Designing a nanobody against a clan AA aspartic protease

The target is a clan AA aspartic protease: MGYARVKGLIGRRKGEGEEVEFLVDTGAFYTIIPPTLAERLHVKAVEVTELTLADKRRVMAGVTVAYIKLLDREGDLPIAIMDSPEPLLGATTLEGLGLKVDPVTGKLEHSRPYGLATL

The starting nanobody, numbered sequentially along its chain, is: EVQLVESGGGLVQPGGSLRLSCAASGRSLLLFNTAWYRQAPGKGRELVAGINIVGRTEYADSVKGRFTISRDNAKNTLYLQMNSLRPEDTAVYYCAAAEARGGRLGVYEASDYDYWGQGTLVTVSS

Co-folded model of the target and the binder:
């Protein structure tokens, strides 16, 4: 089992932004994009806060909401902006879109129905 | 660290509607799981509805289909739309918030909420 990578759209709002290849990191709480990508997408932090990373390091990161589309599902989801060698796909994005990663194939699958009135 | 102020309570007839607001300041609610609780005279505080940072909602059985929780990140405000009100909905309504840091997405117990408003009274009576 290696690292899973998935392609998705990310932007300031639906219809804006670019396709990004995310490294799936379900140990990360927030999806993370580097500041250079955030600048290109015109995605700005609304707050800077301390986050605890999967390896227990504490870092200061910008946080905001971004539009994300993965597979057939999309929404506005919380993300972190901080240094990272590549964009990371975190647990909140997967949960927010009702998706999971098949640990054998590395592919995205539906984890629950989506688009129901509960959102 | 975050301050929560409820408003919109009042006297309303059975079958009526009311919308409660909870304005937050100091911190952005996008970082918080949030909920409405209520407390009727002589009773304990009970969950009414919750909404987490990814927008998933939960409702007490007694309010399903009648109440809708929502929030507006641009206004940093949590809402509760209450329709088809009954005398049993009479209570002080409280806004609550728990920071989602550390991987908690489903915060349901009152003891998990760190920040509370002062409450707004809703009276449903003829």
């Amino acid at each position: 089992m290696g690292y899973a990578r998935v392609k998705g759209l990310i932007g300031r709002r639906k219809g804006e932004g670019e396709e990004v290849e995310f490294l799936v990191d379900t140990g990360a709480f927030y999806t993370i994009i580097p500041p250079t990508l955030a600048e290109r997408l015109h995605v700005k932090a609304v707050e800077v806060t301390e986050l605890t990373l999967a390896d227990k390091r504490r870092v200061m990161a910008g946080v905001t909401v971004a539009y994300i589309k993965l597979l057939d599902r999309e929404g506005d989801l919380p993300i972190a902006i901080m240094d990272s060698p590549e964009p990371l796909l975190g647990a909140t994005t997967l949960e927010g879109l009702g998706l999971k990663v098949d640990p054998v194939t590395g592919k995205l699958e539906h984890s629950r129905p989506y688009g129901l009135a509960t959102l | 660290e975050v301050q929560l102020v409820e408003s919109g309570g009042g006297l309303v007839q059975p079958g009526g509607s009311l919308r409660l607001s909870c304005a937050a300041s100091g911190r952005s609610l996008l970082l918080f799981n949030t909920a409405w609780y209520r407390q009727a005279p002589g009773k304990g505080r009970e969950l009414v509805a919750g909404i987490n940072i990814v927008g998933r909602t939960e409702y007490a059985d007694s309010v399903k289909g009648r109440f809708t929780i929502s929030r507006d990140n641009a206004k940093n405000t949590l809402y509760l739309q209450m329709n088809s009100l009954r005398p049993e909905d009479t209570a002080v309504y409280y806004c609550a918030a728990a920071e989602a840091r550390g991987g908690r997405l489903g915060v349901y117990e009152a003891s998990d909420y760190d920040y509370w408003g002062q409450g707004t009274l809703v009276t449903v009576s003829s």

Every structure and binding outcome described here is a computed prediction, not a measurement.

True or false: the binder outperforms the starting design with S to H at position 28, I to W at 53, R to V at 56 and A to M at 100? False, it is predicted to do far worse. Originally, binder I53 rests on target F29 and P78, R56 forms a salt bridge with target E95, and S28 makes a backbone hydrogen bond to target E47. The mutant cannot be placed reliably, so crowding by the bulky tryptophan is only one possible cause.

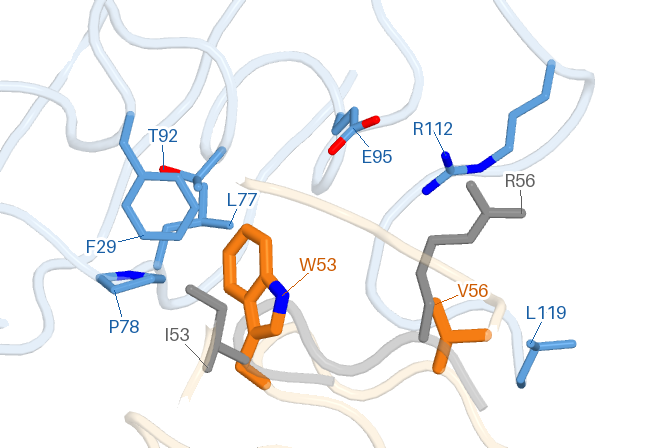
I to W at position 53 and R to V at 56, with old side chains gray, new ones orange and target residues, including F29, P78 and E95, blue. These views use one predicted model apiece and draw its polar contacts as dashes; the description keeps to bonds found in a majority of the models.

Are I to G at position 53, A to L at 100, G to R at 103 and L to P at 105 likely to make the binder stickier? No, it is expected to be far less sticky, and no dependable pose emerges. Glycine removes the side chain that meets target F29 and P78, while proline replaces a leucine lying against target F29 and E95 and constrains CDR3. Either could contribute. The starting sequence remains the working design.

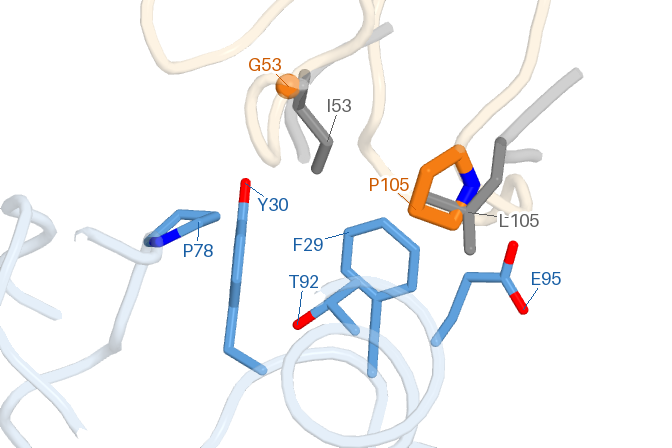
L to P at position 105 and I to G at 53, beside target F29, P78 and E95.

Is binding better after L to I at position 30, or not? Better, yes, in the prediction. Both side chains at this CDR1 position lie on target V46, V63, T64 and V65, a largely nonpolar strand surface. Isoleucine branches closer to the backbone and may fit more snugly, though the unchanged partners do not explain the gain. I30 enters the working design.

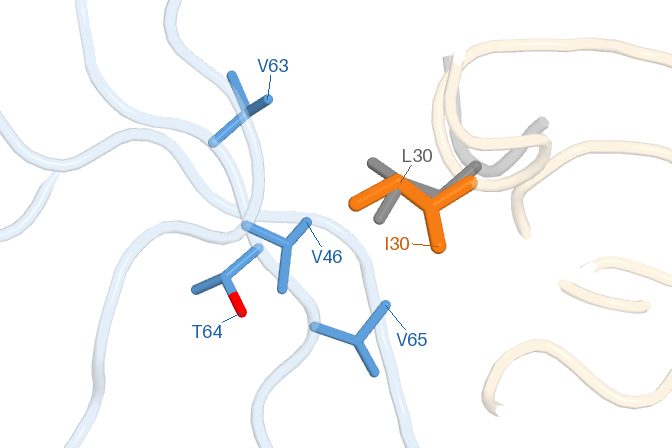
L to I at position 30, against target V46, V63, T64 and V65.

Does a mutant with I to L at position 30, I to V at 53, R to G at 101 and G to P at 103 bind worse than the working design? Yes, it is modelled as far worse. It undoes the favorable isoleucine at 30, and the shorter V53 leaves target F29, only grazing target Y30 and P78. Binder V54 also loses target P78, so thinner packing under CDR2 plausibly adds to the cost. Positions 101 and 103 have little contact before or after.

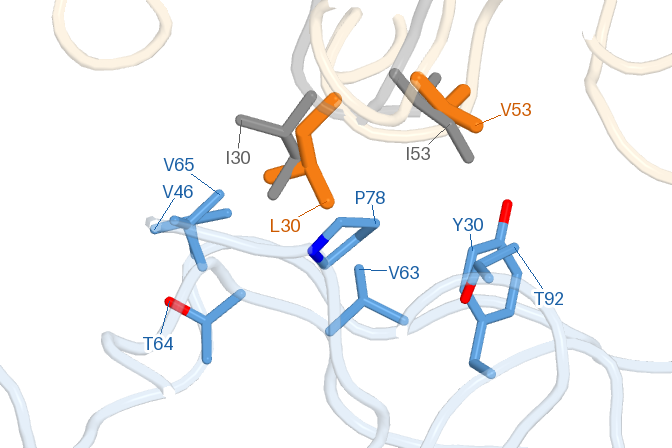
I to L at position 30 and I to V at 53, near target Y30, V46, V63 and P78.

Is affinity likely to rise or fall with R to Y at position 27, I to H at 30, G to M at 103 and L to Q at 105? It is predicted to fall sharply. With no trustworthy pose, the reasons are inferences: tyrosine cannot keep the salt bridge from binder R27 to target E47, histidine brings polarity to the valine patch, and glutamine replaces a nonpolar partner of target F29.

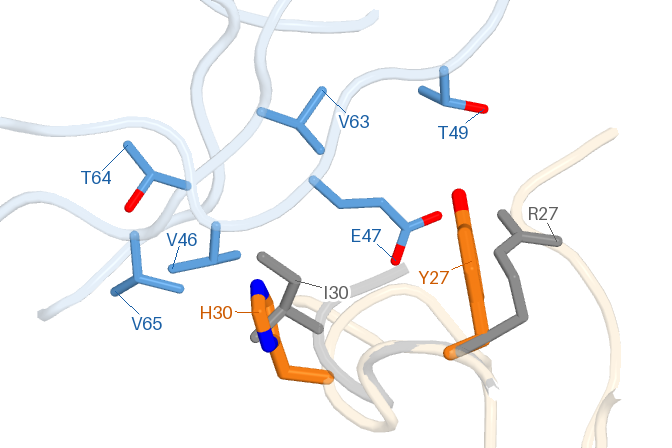
I to H at position 30 and R to Y at 27, laid onto the working design's pose beside target V46, E47, T49 and V63.

Imagine changing the working design only by R to G at position 56 and G to R at 106. How would affinity compare? Computed affinity is roughly unchanged. Binder R56 pairs with target E95 but also sits near the positive target R112, so removing it may shed attraction and repulsion together. R106 finds no steady partner, although the two replacements could still offset each other. This mutant is not carried forward.

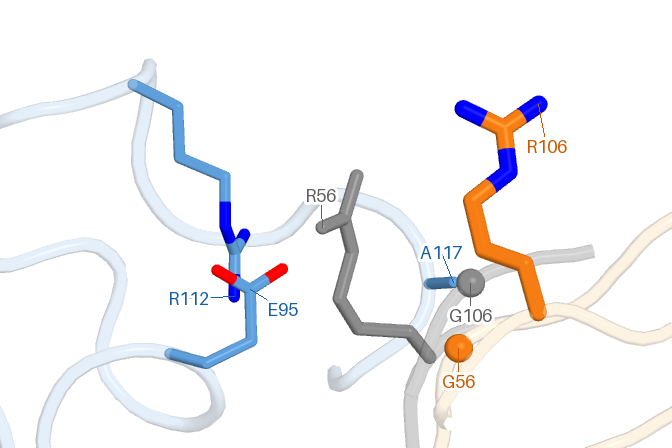
R to G at position 56 and G to R at 106, near target E95, R112 and A117.

True or false: L to I at position 31, I to W at 53, R to G at 56 and G to M at 103 together beat the working design? False, predicted binding is far weaker, with no reliable bound arrangement. Binder L31 ordinarily sits on target T49 and V63, and I53 on target F29 and P78. Reshaping both may spoil the fit of CDR1 and CDR2 at once.

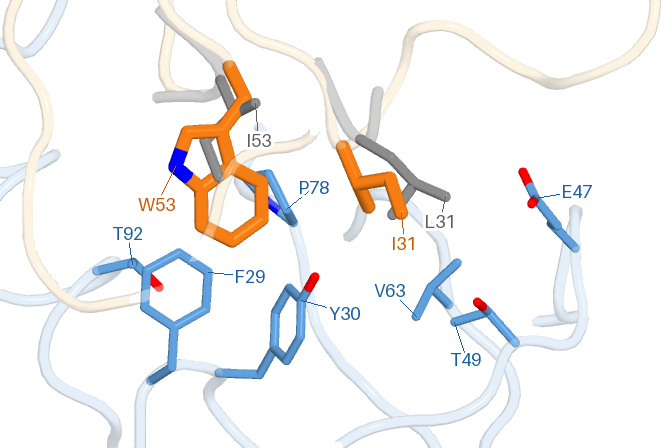
I to W at position 53 and L to I at 31, beside target F29, T49, V63 and P78.

Is the binder likely to be stickier with R to Y at position 56, R to S at 101, G to K at 102 and G to N at 103? Yes, it is predicted to be stickier. Y56 gives up the salt bridge but hydrogen bonds to target R112 and the backbone of target E95, and leans on target R112 and L119. Binder T57 also reaches L119. A neutral ring may suit the neighborhood of R112 better than another positive charge, but the CDR3 replacements, despite scant contact, may share the credit. All four are kept.

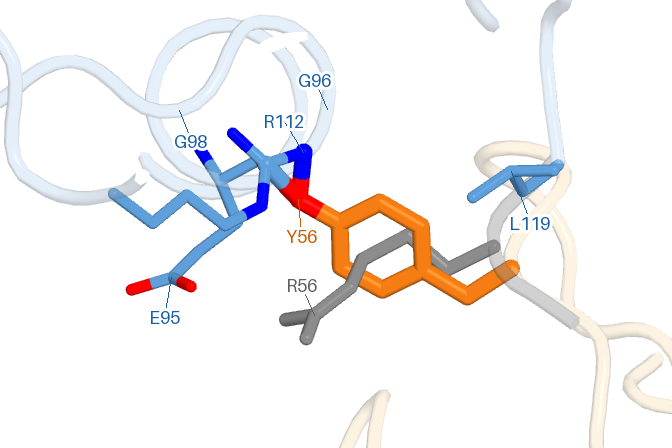
R to Y at position 56, near target E95, R112 and L119.

Is binding better after I to L at position 30, Y to G at 56, S to K at 101 and K to V at 102, or not? It is not; modelled binding is worse. L30 misses target V63, G56 loses the tyrosine's hydrogen bonds and packing, and binder T57 leaves target L119. The faint contacts of K101 and V102 with target F29 apparently cannot compensate.

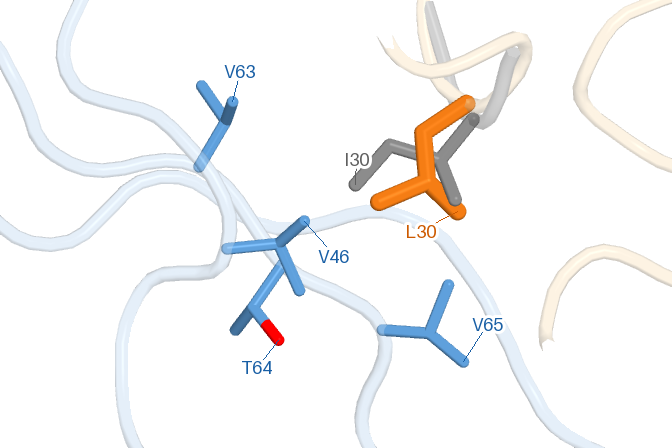
I to L at position 30, beside target V46, V63, T64 and V65.

Is a mutant with S to A at position 28, I to L at 30, I to V at 53 and Y to R at 56 a worse binder? Yes, it is predicted to be worse. A28 keeps the hydrogen bond to target E47, which needs only the binder's backbone. However, L30 loses target V63, V53 loses target F29, and R56 regains its salt bridge at the price of approaching target R112. These three are the likelier causes.

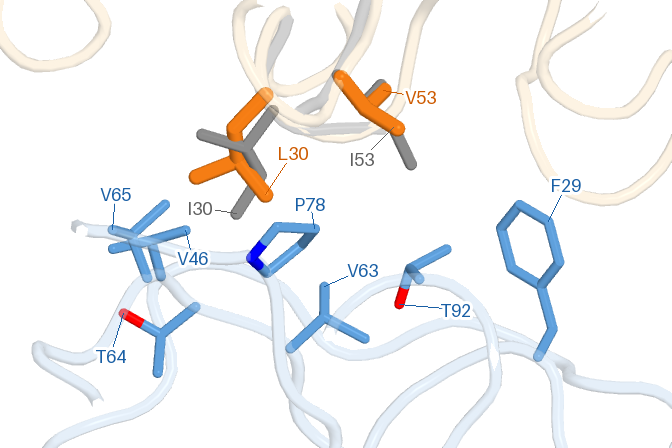
I to L at position 30 and I to V at 53, near target F29, V63, V65 and P78.

Would the binder gain or lose affinity from Y in place of I at position 30? It is expected to lose a great deal, and this replacement alone is responsible. The tyrosine still meets target V46, T64 and V65 but loses V63, while binder L31 slips off target T49. The large, flat ring probably fits poorly where a compact branched side chain sits well.

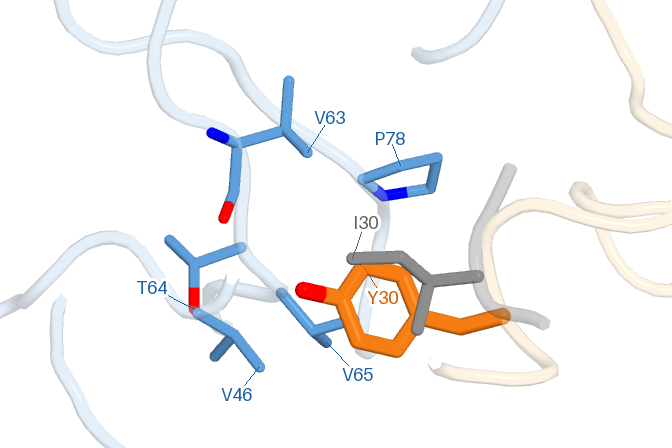
I to Y at position 30, beside target V46, V63, T64 and V65.

Imagine the working design with just L to I at position 31 and I to W at 53. How would its affinity compare? Predicted affinity is much lower, and the pose is uncertain. The replaced residues cover target T49 and V63, and target F29 and P78, respectively. Every mutant containing W53 fares badly, which suggests limited room there, although that replacement is never tested alone.

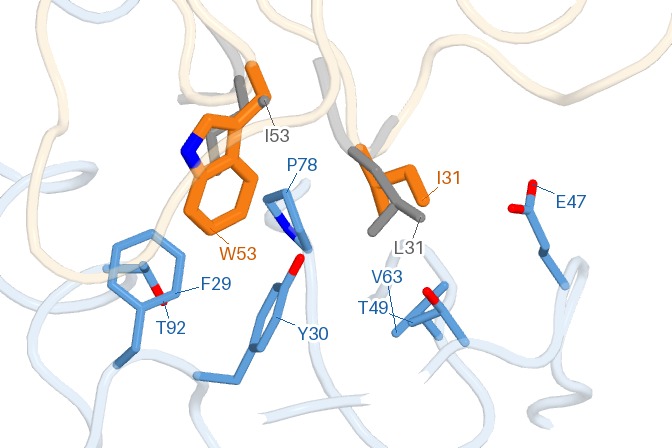
I to W at position 53 and L to I at 31, with target F29, E47, T49, V63 and P78.

True or false: G to R at position 106, by itself, outperforms the working design? True, according to the prediction. R106 merely brushes target L119, while binder T57 loses its packing there, so the contacts do not explain the gain. R106 is kept. Its earlier tie came alongside another replacement and in a different background, either of which could have hidden a benefit.

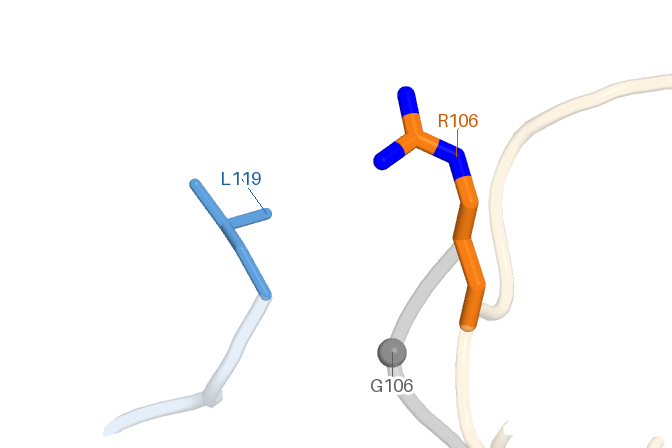
G to R at position 106, near target L119.

Are Y to G at position 56 and L to F at 105 likely to make the binder stickier? Yes, it is computed to be stickier. In the working design L105 lies only against target E95, whereas F105 spans target F29 and the helical A91, T92 and E95. Binder V54 also gains target E95, and binder R104 gains target F29. G56 has no lasting contact, so the broader aromatic packing plausibly outweighs the tyrosine's lost hydrogen bonds, though the two effects are not separated. Both replacements are carried forward.

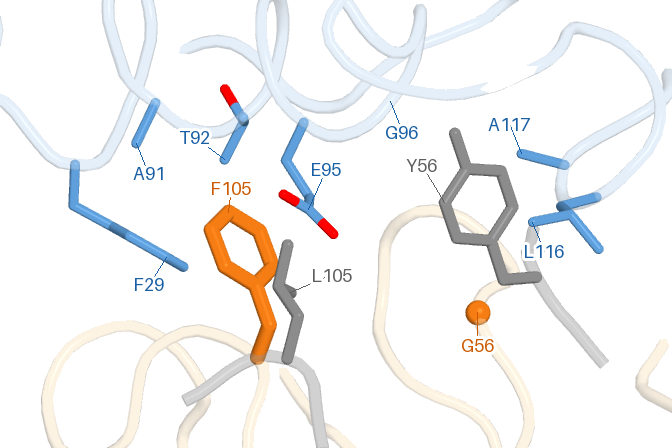
Y to G at position 56 and L to F at 105, beside target F29, A91, T92 and E95.

Is binding better after I to R at position 53 and F to W at 105, or not? No, it is predicted to be far worse, and no convincing complex forms in the model. Binder I53 and F105 both press on target F29. Arginine would bring charge to that nonpolar spot, and tryptophan may be too large beside the helix; either could be the cause.

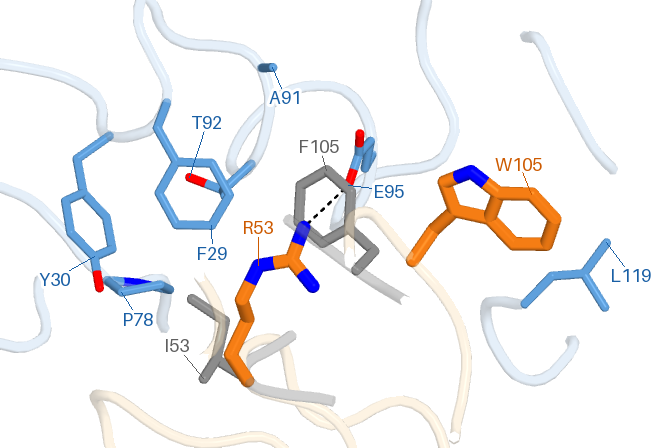
F to W at position 105 and I to R at 53, near target F29, P78, A91, T92 and E95.

Does the binder do worse with R to K at position 27 and F to I at 105? Yes, its predicted binding is far worse. Lysine keeps the charge but hardly reaches target E47, losing both that salt bridge and a hydrogen bond to target T49. I105 loses target A91, and the recent gains at binder V54 and R104 disappear. New contacts from binder K102 to target G27 and F29 seem too little to make up for this.

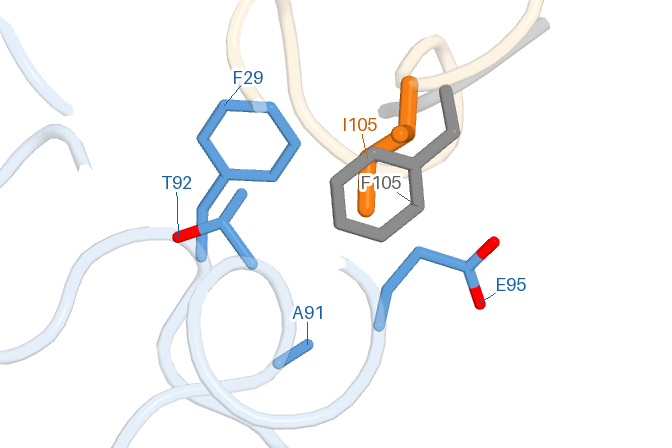
F to I at position 105, beside target F29, A91, T92 and E95.

Is S to K at position 101 likely to gain or lose affinity? Likely neither; modelled affinity holds. Serine lightly touches target F29, Y30 and L51, while lysine instead hydrogen bonds to the backbone of target E50. The exchange appears about even, and S101 stays.

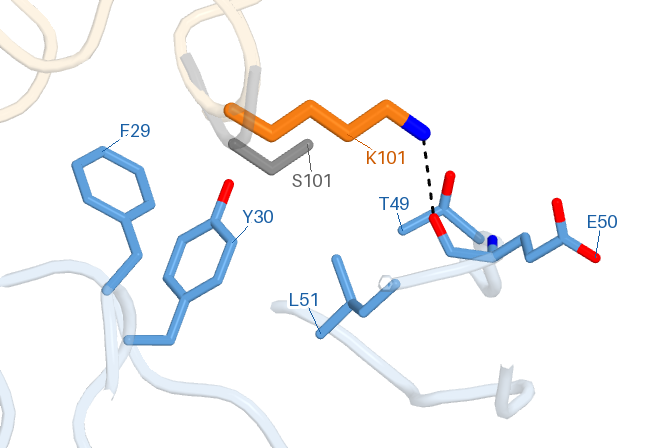
S to K at position 101, near target F29, Y30, E50 and L51.

The best design overall, with a confidently modelled interface and far better predicted binding than the start, is: EVQLVESGGGLVQPGGSLRLSCAASGRSLILFNTAWYRQAPGKGRELVAGINIVGGTEYADSVKGRFTISRDNAKNTLYLQMNSLRPEDTAVYYCAAAEASKNRFRVYEASDYDYWGQGTLVTVSS

It carries L to I at position 30, R to G at 56, R to S at 101, G to K at 102, G to N at 103, L to F at 105 and G to R at 106.

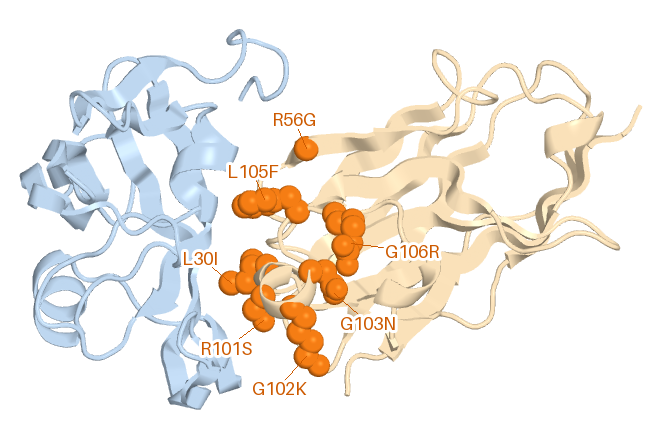
The whole final complex, with the target pale blue, the binder pale orange and side chains that differ from the start as orange spheres.

Against this target, the predictions favor closely fitted nonpolar side chains. In CDR1, that means isoleucine at 30 on the target's valine patch and leucine at 31 on target T49 and V63, flanked by arginine at 27 and the backbone of 28 holding target E47. In CDR2, isoleucine at 53 covers target F29 and P78, and valine at 54 links target L77 and P78 with the helix. In CDR3, phenylalanine at 105 bridges target F29 and that helix, and arginine at 106 helps for reasons that remain unclear. Positions 56 and 101 allow more variety, and a salt bridge to target E95 is dispensable.

The predictions disfavor tyrosine at 30 and prefer isoleucine to leucine there. Less certainly, because these replacements come in combinations, they also argue against shrinking, enlarging or charging position 53, replacing the arginine at 27 or the leucine at 31, and putting proline, glutamine, isoleucine or tryptophan at 105.